A minibinder against L-threonylcarbamoyladenylate synthase

The starting design was a helical minibinder of 86 residues, modelled against L-threonylcarbamoyladenylate synthase from a Bacteroidota bacterium.

Target sequence: MYDTWIPEDIEKAADKIKSGGLILYPTDTIWGIGCNATNADAILRVNRVKDRPPGKPLVIQVDSIPMLKEFARDVHPRVETLLEFHNKPLTVIYPVTTGLPDMLKAPDGSIGIRITHDPFCKALIGLSGCPLVSTSANQAGQPFPNTFGEVSSIIIKGVDYVCKYKQGSRDFQPPSVIATFDKSGAFKFIRE

Starting binder sequence: GLSEEQAEYVREAARKLQERAKGHDTADDRLFFAQMYIHAYFNVAPEPLSEEELEELAEEAYRKFVEPYGVGVTKEQLLETARILN

The predicted pose of the binder on its target:
């Protein structure tokens, strides 16, 4: 099944991301709030819009293995095998990263990174030139929105651009599977 | 079941994983590659699997990646992976 978007949607969203702004955008799983994941001030704004308590980690999206390696330099060969053989939403937990604000990280310093296969998200990341924060489009303590129409006006007013693509869609994949590994390369899947 | 295209995807993934697994004969290695086979199945599975189908998938992963090597990996470990990915 093929979906299309208008080029202006990506261009406007990418302009906001590059200038440190916030966007409301569809991912392959949910509507999310995004920003440049290397921009600490933008991440603080995301947390404020969501009324999100401090100390909670955030997942980020990248568009490719080369982009992943800009931030997670010592990717274990087993992780590379996992990534080569995936095309569904998958988050891998990386214990050591570089060039990413501490606000994204769990208490042990780890960060969840997803390589997106969603064509819209790939195009957006590619044009923006940066990794994207990916967090659900709801305030803390409120239900996850299942559709664009369920996203609250507080969230919509709190972002700098609302993507038009998929506003009428209900076609979202299940939440991503999480993969973790320890220093020895021992590995497991977890469901979100 | 899988369409012919989906089945070919799984067969090709198995061949690539078996090639990559050469020389990696520890229990941890064989568990990892068997889990990658199960994961690859779920890249193309069109519908959730029944418990019987999960058992068959775990058994096939066991035969392809574990059984010939005589290592301490169980079918139950693989079934648990399949349940999580389902």
């Amino acid at each position: 099944m093929y979906d299309t978007w208008i080029p202006e949607d990506i261009e406007k969203a990418a302009d906001k991301i590059k200038s440190g702004g916030l966007i409301l955008y569809p991912t392959d799983t949910i509507w999310g709030i995004g920003c440049n994941a290397t921009n600490a001030d933008a991440i603080l704004r995301v947390n404020r819009v969501k009324d999100r308590p401090p100390g909670k980690p955030l997942v980020i999206q990248v568009d490719s293995i080369p982009m992943l390696k800009e931030f997670a330099r010592d990717v274990h060969p087993r992780v590379e095998t996992l990534l080569e053989f995936h095309n569904k939403p998958l988050t891998v937990i990386y214990p050591v990263t570089t060039g990413l604000p501490d606000m994204l990280k769990a208490p042990d310093g780890s960060i969840g990174i997803r390589i997106t296969h969603d064509p819209f998200c790939k195009a957006l990341i590619g044009l923006s030139g940066c990794p994207l924060v990916s967090t659900s489009a709801n305030q803390a303590g409120q239900p996850f929105p299942n559709t664009f129409g369920e996203v609250s006006s507080i969230i919509i007013k709190g972002v700098d651009y609302v993507c038009k693509y998929k506003q009428g869609s209900r076609d979202f994949q299940p939440p991503s599977v999480i993969a973790t590994f320890d220093k020895s390369g021992a590995f497991k899947f977890i469901r979100e | 079941g899988l369409s012919e295209e989906q089945a070919e995807y799984v067969r090709e993934a198995a061949r690539k994983l078996q090639e990559r697994a050469k020389g990696h004969d520890t229990a941890d290695d064989r568990l990892f590659f068997a889990q990658m086979y199960i994961h690859a199945y779920f890249n193309v599975a069109p519908e959730p699997l029944s418990e019987e189908e999960l058992e068959e998938l775990a058994e096939e992963a066991y035969r392809k990646f574990v059984e010939p090597y005589g290592v301490g990996v169980t079918k139950e470990q693989l079934l648990e992976t399949a349940r999580i990915l389902n």

All structures and binding outcomes described here were predicted by computation, and none was measured.

The binder lay across a target helix, the loop after it and nearby strands. From its first helix, Ala13, Lys16 and Leu17 gathered around the target's Phe85, while Arg20 formed a salt bridge with Glu84. From its second, Asp29 paired with the target's Arg78; Phe32, Met36 and His39 covered a patch including Leu82, Phe187 and Phe189; and Asn43 reached the loop at His86 and Asn87. Its fourth helix rested on the target's Phe189 and neighbouring strand residues. Each mutant was made from, and compared with, the best design so far, called the parent.

1. The verdict on L17E was a greatly impaired binder, by prediction. Leu17, in the binder's first helix, had packed against the target's Phe85. With glutamate there, no reliable bound arrangement emerged, so new contacts could not be assigned. Burying a carboxylate beside an aromatic ring probably cost hydration and offered no compensating partner.

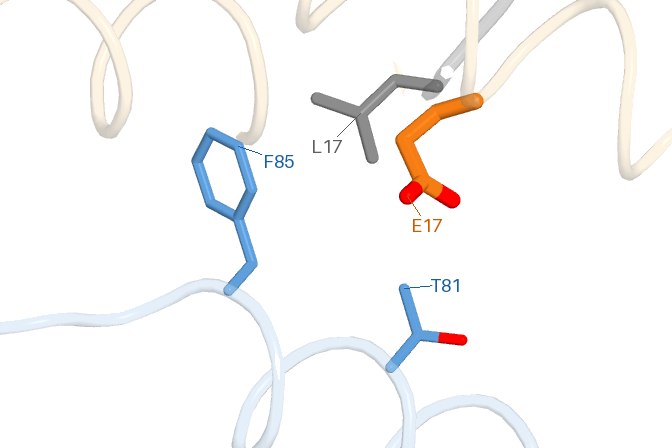
Close-up of L17E with the target's Thr81 and Phe85, showing the old side chain in gray, the new one in orange and target residues in blue. The close-ups each come from a single predicted structure, whose polar contacts are dashed; the text follows the consensus of the predictions, so the two can differ.

2. Upon H24Y, the complex was predicted to form about as readily as before. Neither histidine nor tyrosine at this binder loop position touched the target consistently, which presumably left the larger ring little to contribute. The parent was retained.

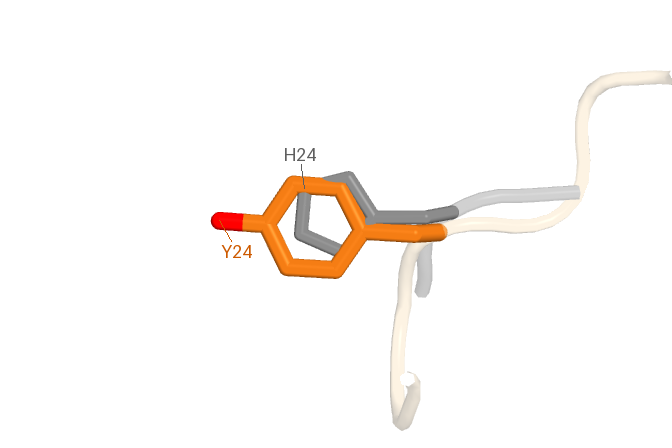
Close-up of H24Y, with no target residue near enough to be drawn.

3. Binding of the G70D mutant was computed to be stronger than that of the parent. This binder loop position made no persistent contact with the target as glycine or as aspartate, so the contacts did not explain the gain. An effect on loop flexibility or overall charge was conceivable. G70D was carried forward.

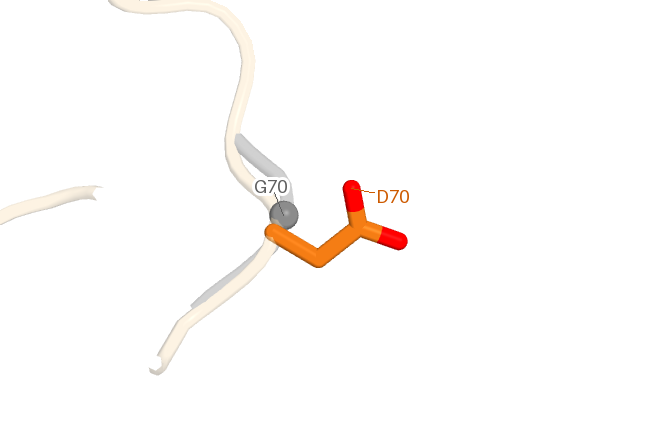
Close-up of G70D, with no target residue close enough to appear.

4. With F42H in place, the binder roughly matched the parent in predicted binding. Phe42, in the second helix, had only grazed the target's Lys88. His42 formed a hydrogen bond to that lysine through its own main chain, as did the binder's Ala45, and the binder's Asn43 bonded to the lysine's backbone. These additions brought no evident advantage, and the substitution was not kept.

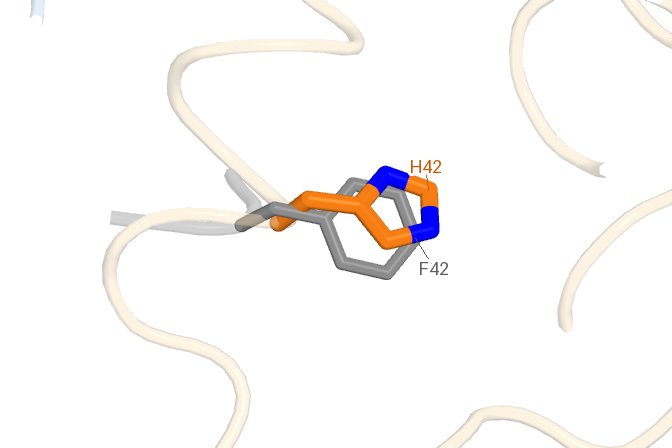
Close-up of F42H, with no target residue within drawing range.

5. Set against the parent, N43S stood about level in modelled binding. Like Asn43, the serine in the binder's second helix hydrogen-bonded to the backbone of the target's Phe85 and Asn87 and lay against His86 and Asn87. A small hydroxyl group could apparently do the amide's job. A new salt bridge from the binder's Asp28 to the target's Arg78 accompanied the change, but the parent stayed.

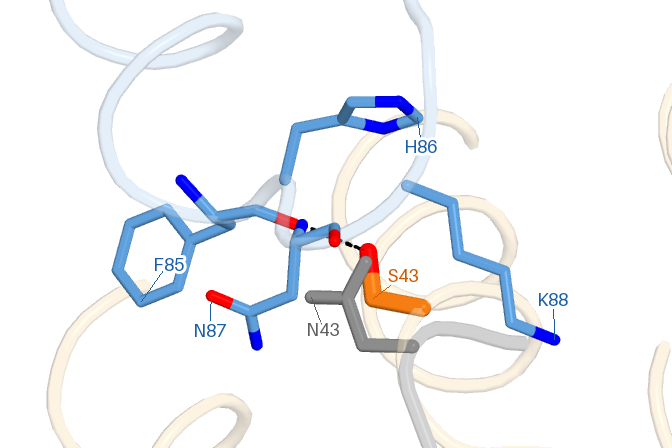
Close-up of N43S with the target's Phe85, His86, Asn87 and Lys88.

6. A13M was predicted to be an affinity-reducing substitution. Methionine, like the alanine it replaced in the first helix, packed against the target's Phe85. However, the binder's His39 lost its hydrogen bond to the Phe85 backbone, and its Asn43 lost contact with His86 and a bond to the Asn87 backbone. The longer side chain may have wedged the second helix away from the target loop.

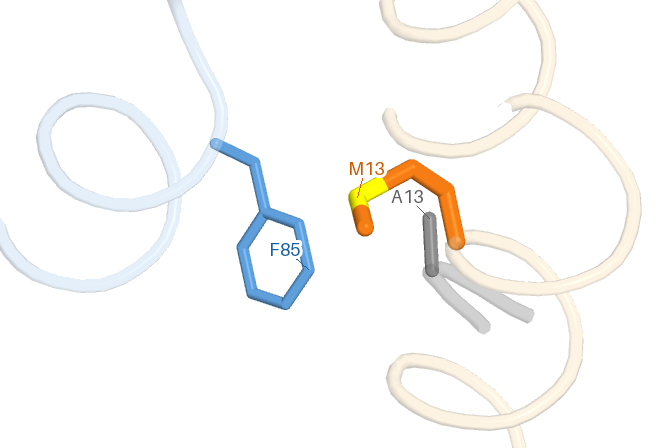
Close-up of A13M with the target's Phe85.

7. The D28S mutant was judged a roughly equivalent binder in the models. Asp28, in the second helix, had made only marginal contact with the target's Arg78, whereas serine hydrogen-bonded to it through both side chain and main chain. Such bonds at an interface edge may gain little over bonds to water. The parent was unchanged.

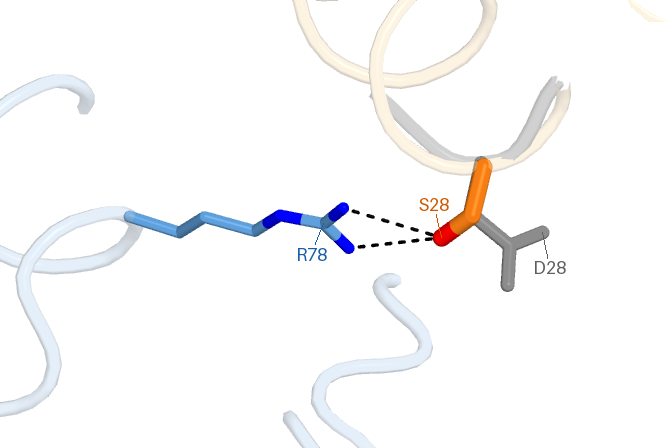
Close-up of D28S with the target's Arg78.

8. Upon F42L, the complex was predicted to form more readily. In place of phenylalanine's glancing contact, the binder's Leu42 made a main-chain hydrogen bond to the target's Lys88. His42 had done so without benefit, so that bond alone was an unlikely cause. The second helix also resettled: Met36 and His39 left the target's Phe189, Met36 met Thr81, and His39 packed against Phe85 while moving its hydrogen bond from the Phe85 backbone to that of Leu82. Leucine, which suits helices well, may have favored this seating. The G70D/F42L mutant became the parent.

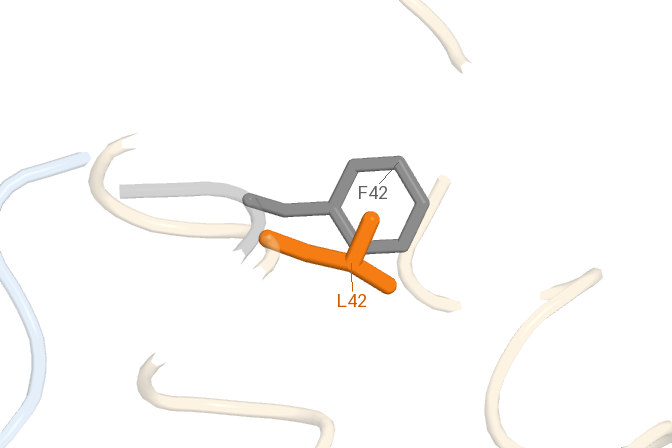
Close-up of F42L, with no target residue near enough to be shown.

9. Predicted binding of the F32V mutant was far weaker than the parent's. Phe32, in the second helix, had spanned the target's Arg78, Thr81 and Phe187, but valine reached only Phe187. The binder's Arg20, His24 and Phe33 picked up contacts with Thr81 or Arg78, while its His39 lost the Leu82 backbone bond and the Phe85 contact. The neighbours apparently could not replace a broad aromatic ring.

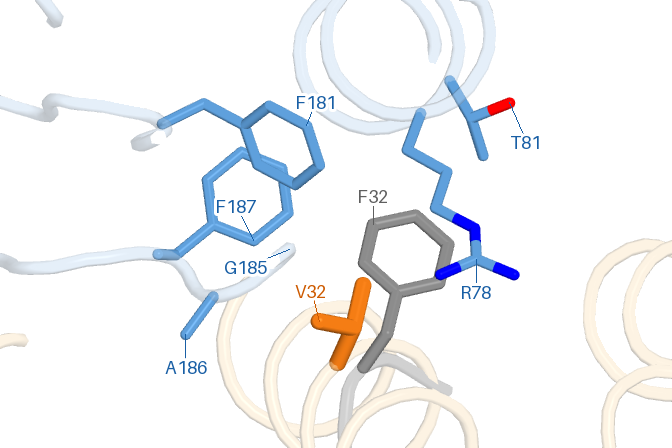
Close-up of F32V with the target's Arg78, Thr81, Phe181, Gly185, Ala186 and Phe187.

10. With N43I in place, the binder was predicted to fall far short of the parent. In this parent, the binder's Asn43 had hydrogen-bonded to the backbone of the target's Asn87 and Lys88 and packed against His86 and Lys88. Isoleucine kept only the His86 contact, and the binder's His39 and Ala40 lost interactions with the target helix. Since serine had been tolerated earlier, the position probably needed a compact side chain capable of hydrogen bonding.

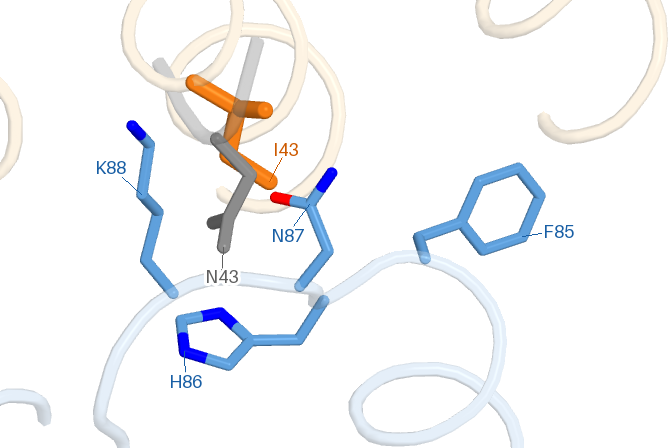
Close-up of N43I with the target's Phe85, His86, Asn87 and Lys88.

11. Compared with the parent, D28Y stood about even in computed binding. The binder's Asp28 had brushed the target's Arg78 and Ser184. Tyrosine packed against Ser184, and the binder's Gln35 gained contact with Phe189. Acidic, small polar and aromatic residues had thus fared alike, suggesting a permissive rim position. The parent was retained.

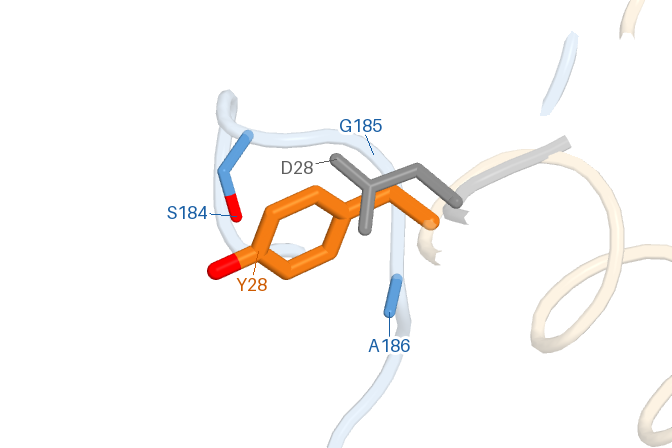
Close-up of D28Y with the target's Ser184, Gly185 and Ala186.

12. M36L was computed to be an affinity-reducing substitution. Met36, in the second helix, had touched the target's Thr81, Leu82 and Phe187. Leucine kept the first two but lost Phe187, and a restored bond from the binder's His39 to the Phe85 backbone did not compensate. Methionine's longer, unbranched chain probably fitted this surface better.

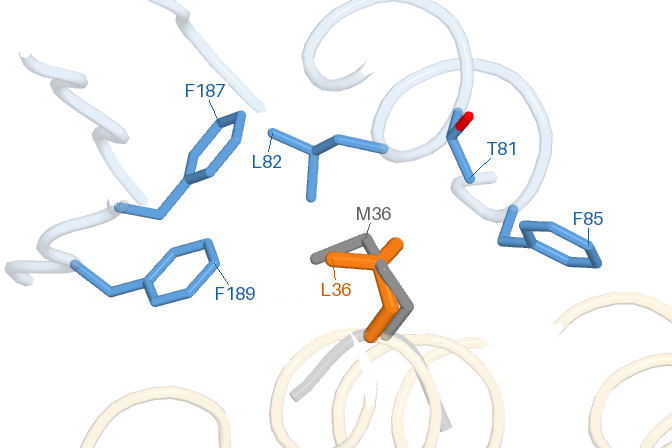
Close-up of M36L with the target's Thr81, Leu82, Phe85, Phe187 and Phe189.

13. The predicted verdict on Y9D was a severely impaired binder. Tyr9, in the first helix, had lightly touched the target's Glu84 and Phe85, and aspartate made no lasting contact. The binder's His39 and Ala40 both came off Phe85, with His39 shifting toward His86 and Phe189. Repulsion from Glu84, or loss of the ring's support within the binder, might have explained so large an effect from so slight a contact.

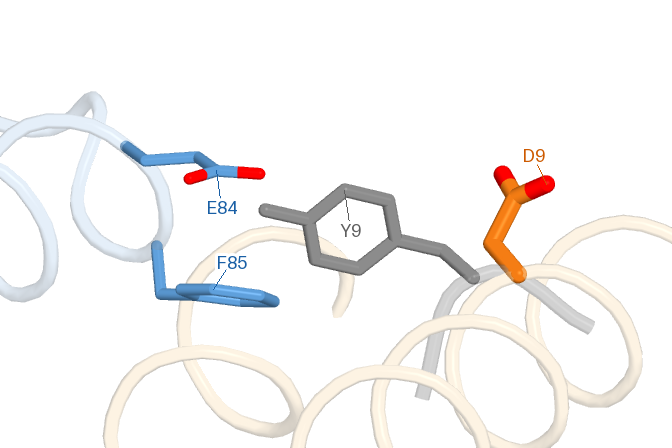
Close-up of Y9D with the target's Glu84 and Phe85.

14. Upon N86Q, the complex was predicted to form less readily. Asn86, the binder's last residue, had scarcely reached the target's Arg191, whereas glutamine formed a main-chain hydrogen bond to it. The contacts offered no explanation for the decline, and the substitution was dropped.

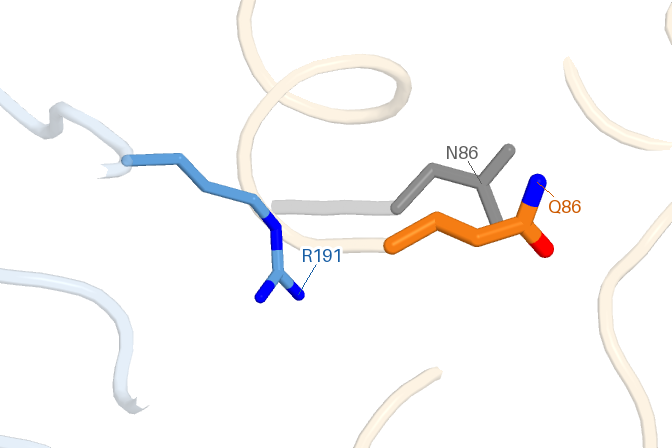
Close-up of N86Q with the target's Arg191.

15. Modelled binding of the A13W mutant was far weaker than the parent's. Tryptophan still packed against the target's Phe85, as the binder's Ala13 had. Yet the binder's His39 and Ala40 lost contact with that ring, and His39 lost its bond to the Leu82 backbone. Together with A13M, this suggested that bulk at position 13 crowded out the second helix.

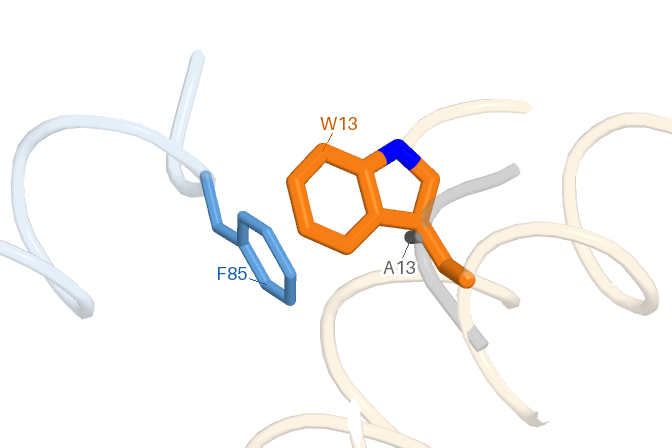
Close-up of A13W with the target's Phe85.

The best design overall was G70D/F42L, predicted to bind far better than the starting design and with a confidently modelled interface.

Final binder sequence: GLSEEQAEYVREAARKLQERAKGHDTADDRLFFAQMYIHAYLNVAPEPLSEEELEELAEEAYRKFVEPYDVGVTKEQLLETARILN

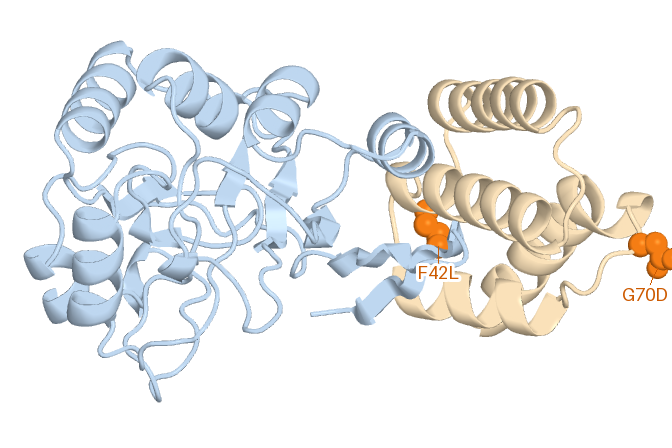
The whole final complex, with the target in pale blue, the binder in pale orange and the side chains that differ from the start as orange spheres.

The predictions favored a binder that enclosed the target's Phe85, with a small residue at 13, a hydrophobic leucine at 17, tyrosine retained at 9, and His39 and Ala40 alongside. They favored an aromatic ring at binder position 32 and methionine at 36 to bridge the target's Thr81 and Phe187, and asparagine or serine at 43 to bond with the target loop's backbone. Leucine at 42 and aspartate at 70 helped, apparently indirectly, while positions 24 and 28 tolerated the changes tried. The binder's Arg20 and Asp29 salt bridges and its fourth-helix contacts with the target's Phe189 and Arg191 persisted but were not tested by substitution. The changes to avoid were acidic residues at 9 or 17, bulk at 13, shorter branched side chains at 32 or 36, a nonpolar residue at 43, and glutamine at 86.